Scientist: A lone phenylalanine sits among the lysines of this site on TusD, a sulfurtransferase complex subunit from Buchnera aphidicola. The binder is a nanobody, and numbering runs sequentially along each chain, without an antibody scheme.

The target is: MIYTIIIKGSSCGTENSLSALFFSRALICKNKHKIKSIFFVSDGVLNANKFISPEINEYNLKKKWSIFSLTNKVKLNVCFSAALRRGIIGIKETCNIKILEGNLDIFFKISSLEKLSRHIKISDRVIQF

The starting nanobody is: EVQLVESGGGLVQPGGSLTLSCAASGFTGSLDNLAWYRQAPGKKRELVAGVSLGGSTLYMDSVKGRFTISRDNAKNSVYLQMNSLRAEDTAVYYCAADIKTPYDDYEDYWGQGTLVTVSS

In silico complex, binder last:
């Protein structure tokens, strides 16, 4: 089965994003399922801010998402408008500014809600966190 | 046709160094994320290191401090400098590239692999 995973929960309440990561790992571990994309929307886009530091003894969820994405070739999509409203800036948004680095965490990608709609259309299941 | 061609593998003694190279060609879009993976005999393919379009790097703990990933966007190439090699680094090393499609989606492409053997 093909899944699209939507994440609305903010990084301040990491339980939603953590649950989504464990669910996604379990899907791929079974070898019967495929994840088309992971999509961060609304407050969920805050999960992609590379300057948010985990507390002592907290799980480094941003790094774990990046490892998951690269290991399993699953794209981490971040809604453009929601990201912009919350001050999440990718490298493309800094191209007109001299050598400024954005704060979008590594391997996350700015994407549109149109792409989310396309990925939902081809998915058998859509799971929201 | 998109092609990723690895080179630089070989036999090396423990503590030695190798540089792996991977050149991408045959695509019409742009390279995005680039990464190196490895697969030891009887094991699953595992991530080694990744580098984003903006140059940010990610290393697995097993190689951090010993391996360095870099990219040359003008040459559409990614490199893996491997220092202080150990027997457990013996594997086939694969590069992979994330290439943007015309429909603002991404497709993954893999190289054929290059063998690295660390043996005394």

How do they meet?

Colleague: That phenylalanine, target F107, lies against the binder's CDR1 and CDR2. The framework covers target I67 and L70 on a helix, while CDR3 reaches target K73, K75, K109 and R118. All structures and effects here come from computational predictions of the interface, not from measurements.

Scientist: Does D105T in CDR3 undermine what the starting design does well?

Colleague: Yes, predicted binding weakens. Binder D105 forms a salt bridge with target R118 and a hydrogen bond with target H119, whereas neutral threonine finds no lasting partner. Distant contacts go too, including the salt bridge from binder D61 to target K63. The starting sequence remains the working design.

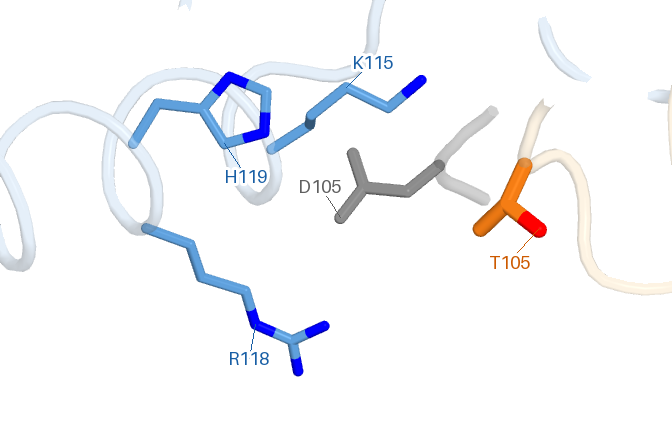
D105T, with the old side chain in gray, the new one in orange, and target K115, R118 and H119 in blue. Each close-up shows one of several predicted models, with close polar atoms joined by dashes; the description keeps to bonds found in a majority of the models.

Scientist: Do D98Q and D108Q together bring stronger binding?

Colleague: No, predicted binding weakens sharply, and the mutant cannot be placed reliably. In CDR3, D98 pairs with target K75 and K109, and D108 with target K73 and K75. Glutamine is polar but uncharged, so it probably leaves these lysines poorly compensated. Either substitution could be responsible.

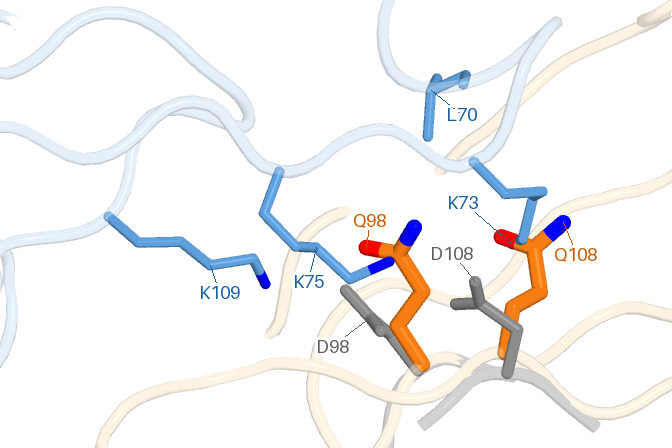
D98Q and D108Q laid onto the earlier design's pose, near target L70, K73, K75 and K109.

Scientist: Does G50I with D98S sacrifice binding strength?

Colleague: Yes, a great deal in the prediction, with no dependable binding arrangement. Binder G50 in CDR2 only grazes target L70 and F107, and a branched side chain may not fit there. Serine also removes the charge facing target K75 and K109, so the causes are entangled.

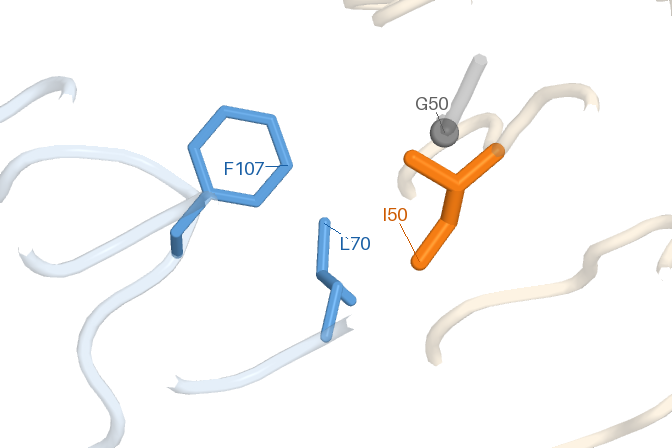
G50I beside target L70 and F107.

Scientist: What is expected from N33W with D98L?

Colleague: Binding is likely much impaired, and the mutant's position is uncertain. Binder N33 in CDR1 rests against target F107. Tryptophan might crowd that spot, while leucine puts hydrocarbon where binder D98 meets charged lysines. This pair cannot separate those effects.

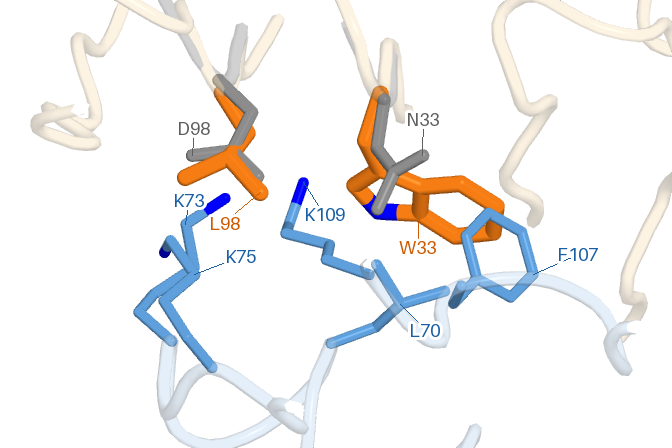
N33W and D98L laid onto the earlier design's pose, near target L70, K73, K75, F107 and K109.

Scientist: Compared with the working design, does G50Q with D105N improve binding?

Colleague: No, modelled binding declines steeply, and no convincing complex emerges. Glutamine adds bulk near target L70 and F107. Asparagine keeps the shape of binder D105 but lacks the charge for its salt bridge to target R118. Both could contribute.

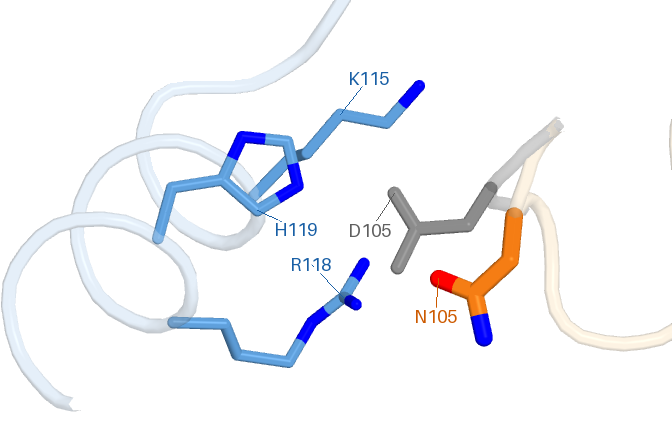
D105N laid onto the earlier design's pose, near target K115, R118 and H119.

Scientist: Do G50L and G54A undermine the working design?

Colleague: Yes, severely, and the prediction offers no trustworthy placement. Binder G54 has no stable target contact, and every binder aspartate is retained. Crowding by leucine near target L70 and F107 would fit the other position 50 mutants, though replacing either glycine could also distort CDR2.

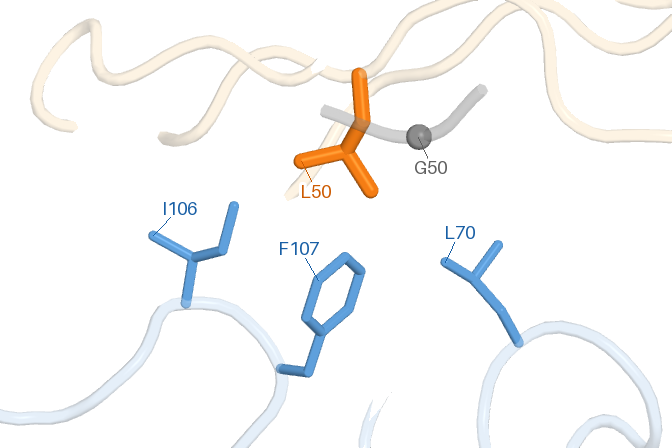
G50L beside target L70, I106 and F107.

Scientist: Does D98Q with Y106Q produce stronger binding?

Colleague: No, computed binding is far weaker, with the docking unresolved. Binder Y106 in CDR3 lies along target K75 and K109, the same lysines that binder D98 pairs with. The mutant presumably deprives them of both an aromatic surface and a countercharge.

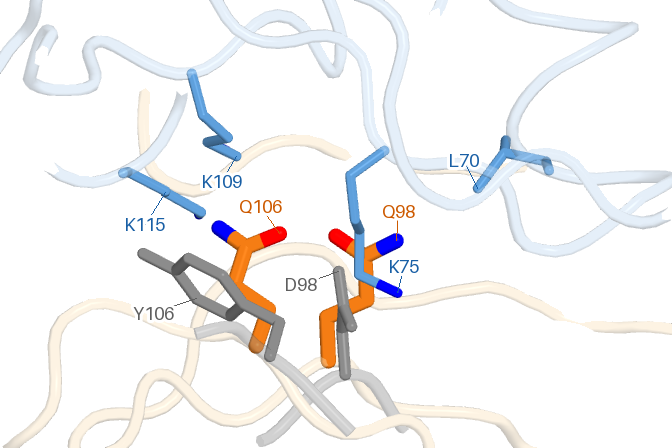
Y106Q and D98Q near target L70, K75, K109 and K115.

Scientist: Does D108S sacrifice strength?

Colleague: No, predicted strength improves, and this becomes the working design. Serine gives up the salt bridges to target K73 and K75 but still touches K73, and binder D32 gains a salt bridge to target K75. The charge at binder position 108 thus seems dispensable, perhaps because other aspartates can serve those lysines.

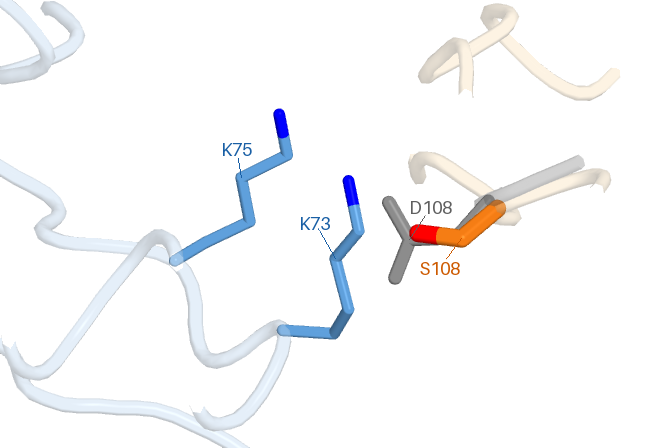
D108S beside target K73 and K75.

Scientist: What is the expected outcome of N33D with L58V?

Colleague: Binding is likely comparable, so the pair is not kept. Binder D33 adds salt bridges to target K75 and K109 while staying against F107. In CDR2, the shorter valine still reaches target K63 and F107 but loses S66 and I67. A gain and a loss may be cancelling.

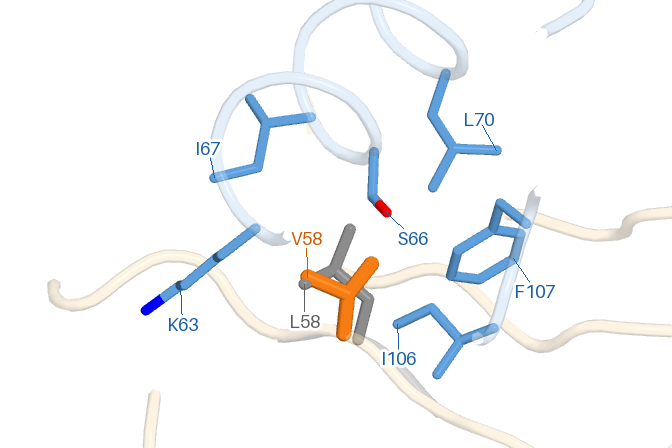
L58V among target K63, S66, I67, L70, I106 and F107.

Scientist: Does the S52N mutant bind better than the working design?

Colleague: Yes, predicted binding improves, and S52N is carried forward. This CDR2 residue keeps its contact with target F107 and adds a hydrogen bond to the backbone of target I106. The amide's longer reach plausibly explains the gain, even though binder L58 loses touch with target K63.

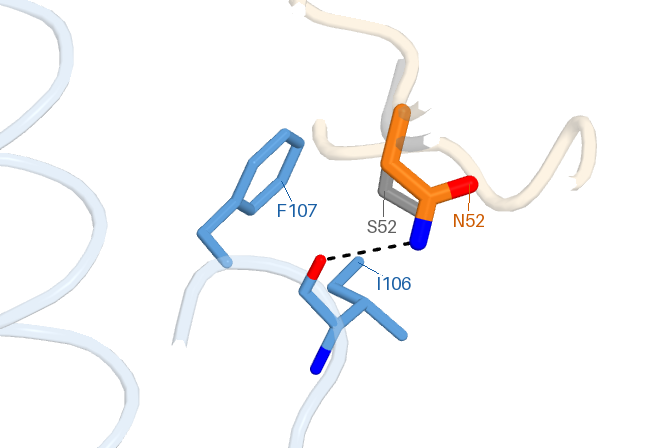
S52N beside target I106 and F107.

Scientist: Does D98I undermine that design?

Colleague: Yes, predicted binding drops sharply, leaving no reliable pose. In the working design, binder D98 now pairs with target K73 and K75, which isoleucine cannot do. Because this substitution comes alone, it shows that position 98 itself matters, probably through its charge.

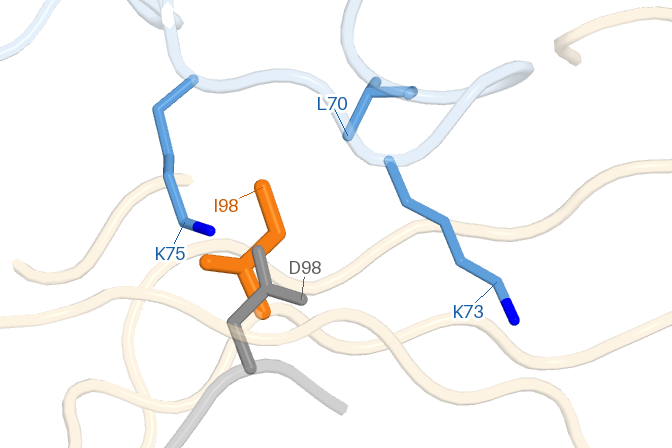
D98I near target L70, K73 and K75.

Scientist: Does N33V bring stronger binding?

Colleague: No, modelled binding matches the working design, which stays unchanged. Valine sits against target F107 as asparagine does, and binder L58 regains contact with target K63. The amide at binder position 33 appears unnecessary.

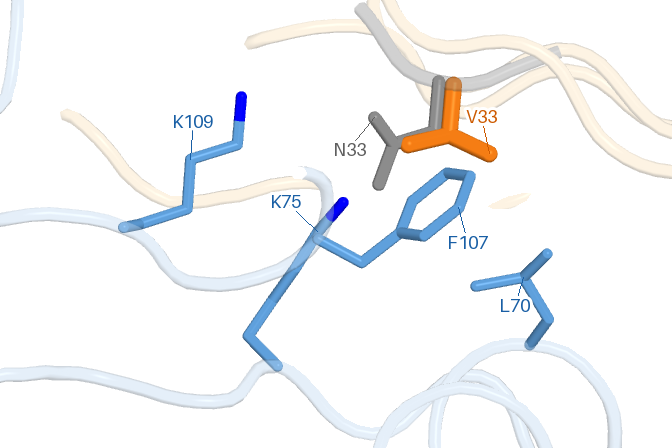
N33V near target L70, K75, F107 and K109.

Scientist: Does N33D with G54Y cost any strength?

Colleague: No, computed strength improves, and both substitutions join the working design. Binder D33 again keeps target F107 and adds salt bridges to K75 and K109. Binder Y54 reaches target I91, where glycine offers no lasting contact. Both additions look useful, but neither is tried alone.

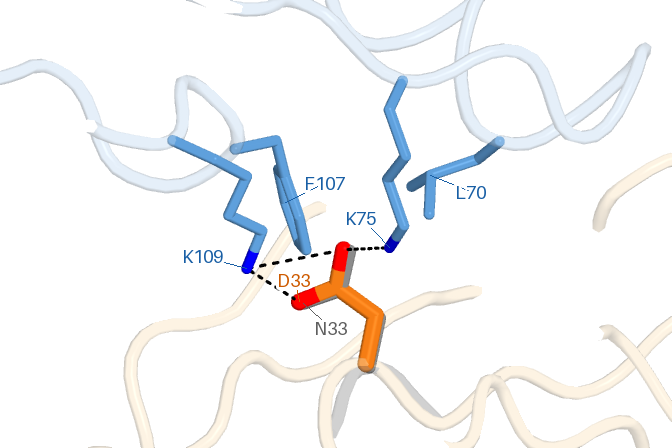
N33D near target L70, K75, F107 and K109.

Scientist: What should be expected from D104G in CDR3?

Colleague: Likely comparable binding, so binder D104 stays. Glycine loses the salt bridge and side-chain packing with target K115 but preserves the backbone hydrogen bond. That side chain apparently adds little, so a salt bridge in a model need not be an important one.

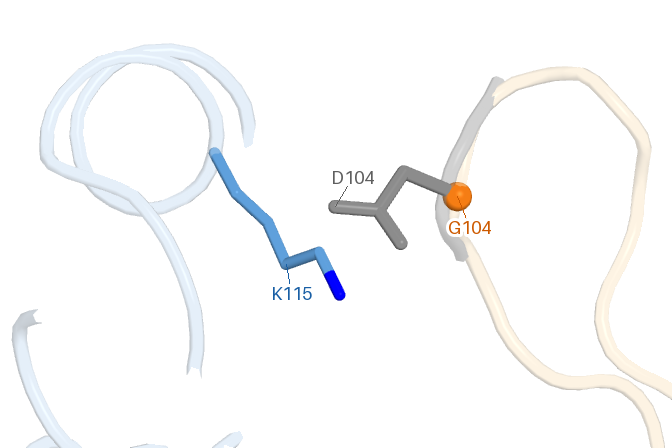
D104G beside target K115.

Scientist: Against the working design, does S56F with D98Y improve binding?

Colleague: No, predicted binding declines greatly. In CDR2, phenylalanine touches target I106 just as serine does. Binder Y98 lies against target K73 and K75 and hydrogen bonds to the backbone of target L70, but the aspartate's salt bridges vanish, as does the hydrogen bond from binder Y37 to target K73. Lost charge would fit the other position 98 mutants, though S56F may contribute.

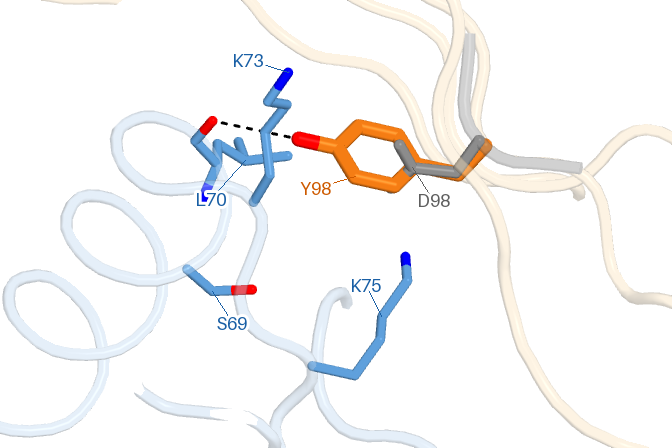
D98Y near target S69, L70, K73 and K75.

Scientist: Does L34M in CDR1 undermine anything?

Colleague: No, it keeps pace in the prediction and is not adopted. Neither leucine nor methionine engages the target consistently, and exchanging similar hydrophobic side chains probably disturbs little.

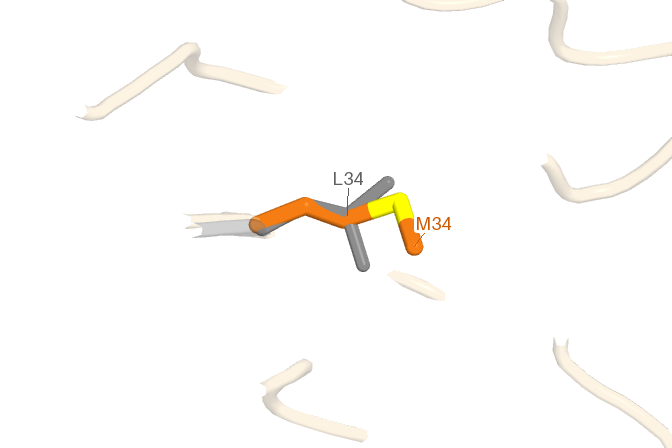
L34M, with no target residue near enough to be drawn.

Scientist: Does Y54I give stronger binding?

Colleague: No, expected binding is about equal, so tyrosine stays. Isoleucine also rests against target I91, suggesting that this contact can use a nonpolar surface with or without an aromatic ring.

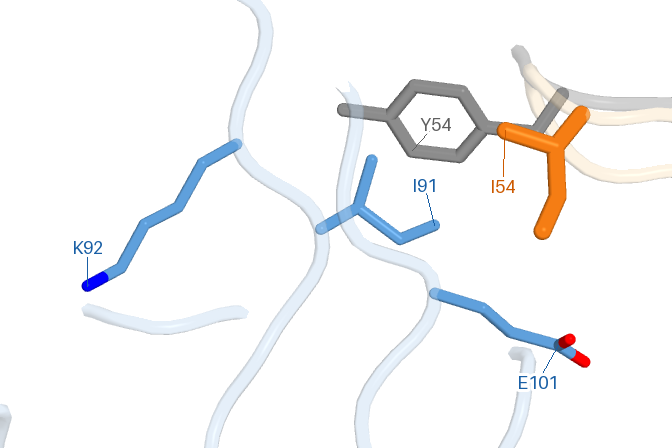
Y54I near target I91, K92 and E101.

Scientist: Which design comes out best overall?

Colleague: The one carrying N33D, S52N, G54Y and D108S. It is predicted to bind far better than the start, with a confidently modelled interface.

Its sequence is: EVQLVESGGGLVQPGGSLTLSCAASGFTGSLDDLAWYRQAPGKKRELVAGVNLYGSTLYMDSVKGRFTISRDNAKNSVYLQMNSLRAEDTAVYYCAADIKTPYDDYESYWGQGTLVTVSS

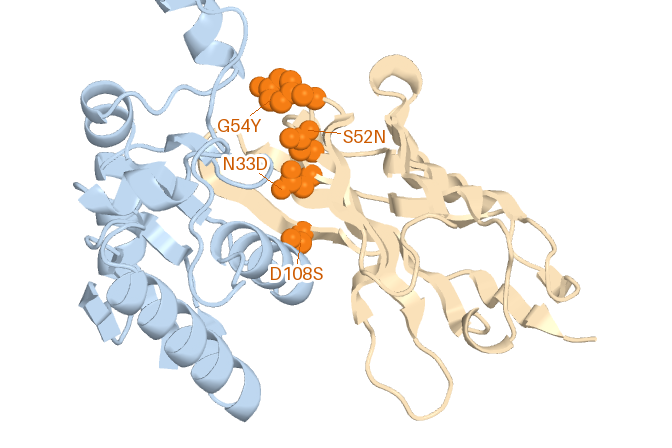
The final complex, with the target in pale blue, the binder in pale orange, and side chains that differ from the start as orange spheres.

Scientist: What does this target want from a binder?

Colleague: The predictions favor well-placed negative charge. The clearest cases are binder D98, facing target K73 and K75, and binder D105, facing target K36, R118 and H119. Binder D32 and D33 also pair with target K75 and K109, though their individual worth is unresolved. Not every aspartate is needed: serine does better at binder position 108, and glycine does about as well at 104.

Around target I106 and F107, they favor a hydrogen-bonding asparagine at binder position 52, and either tyrosine or isoleucine at 54 suits target I91. Binder Y37, L47, L58 and M60 cover target I67 and L70, though none is varied alone. The predictions argue against replacing binder D98, neutralizing D105 or enlarging G50, with the caveat that the evidence on G50 comes entirely from paired substitutions.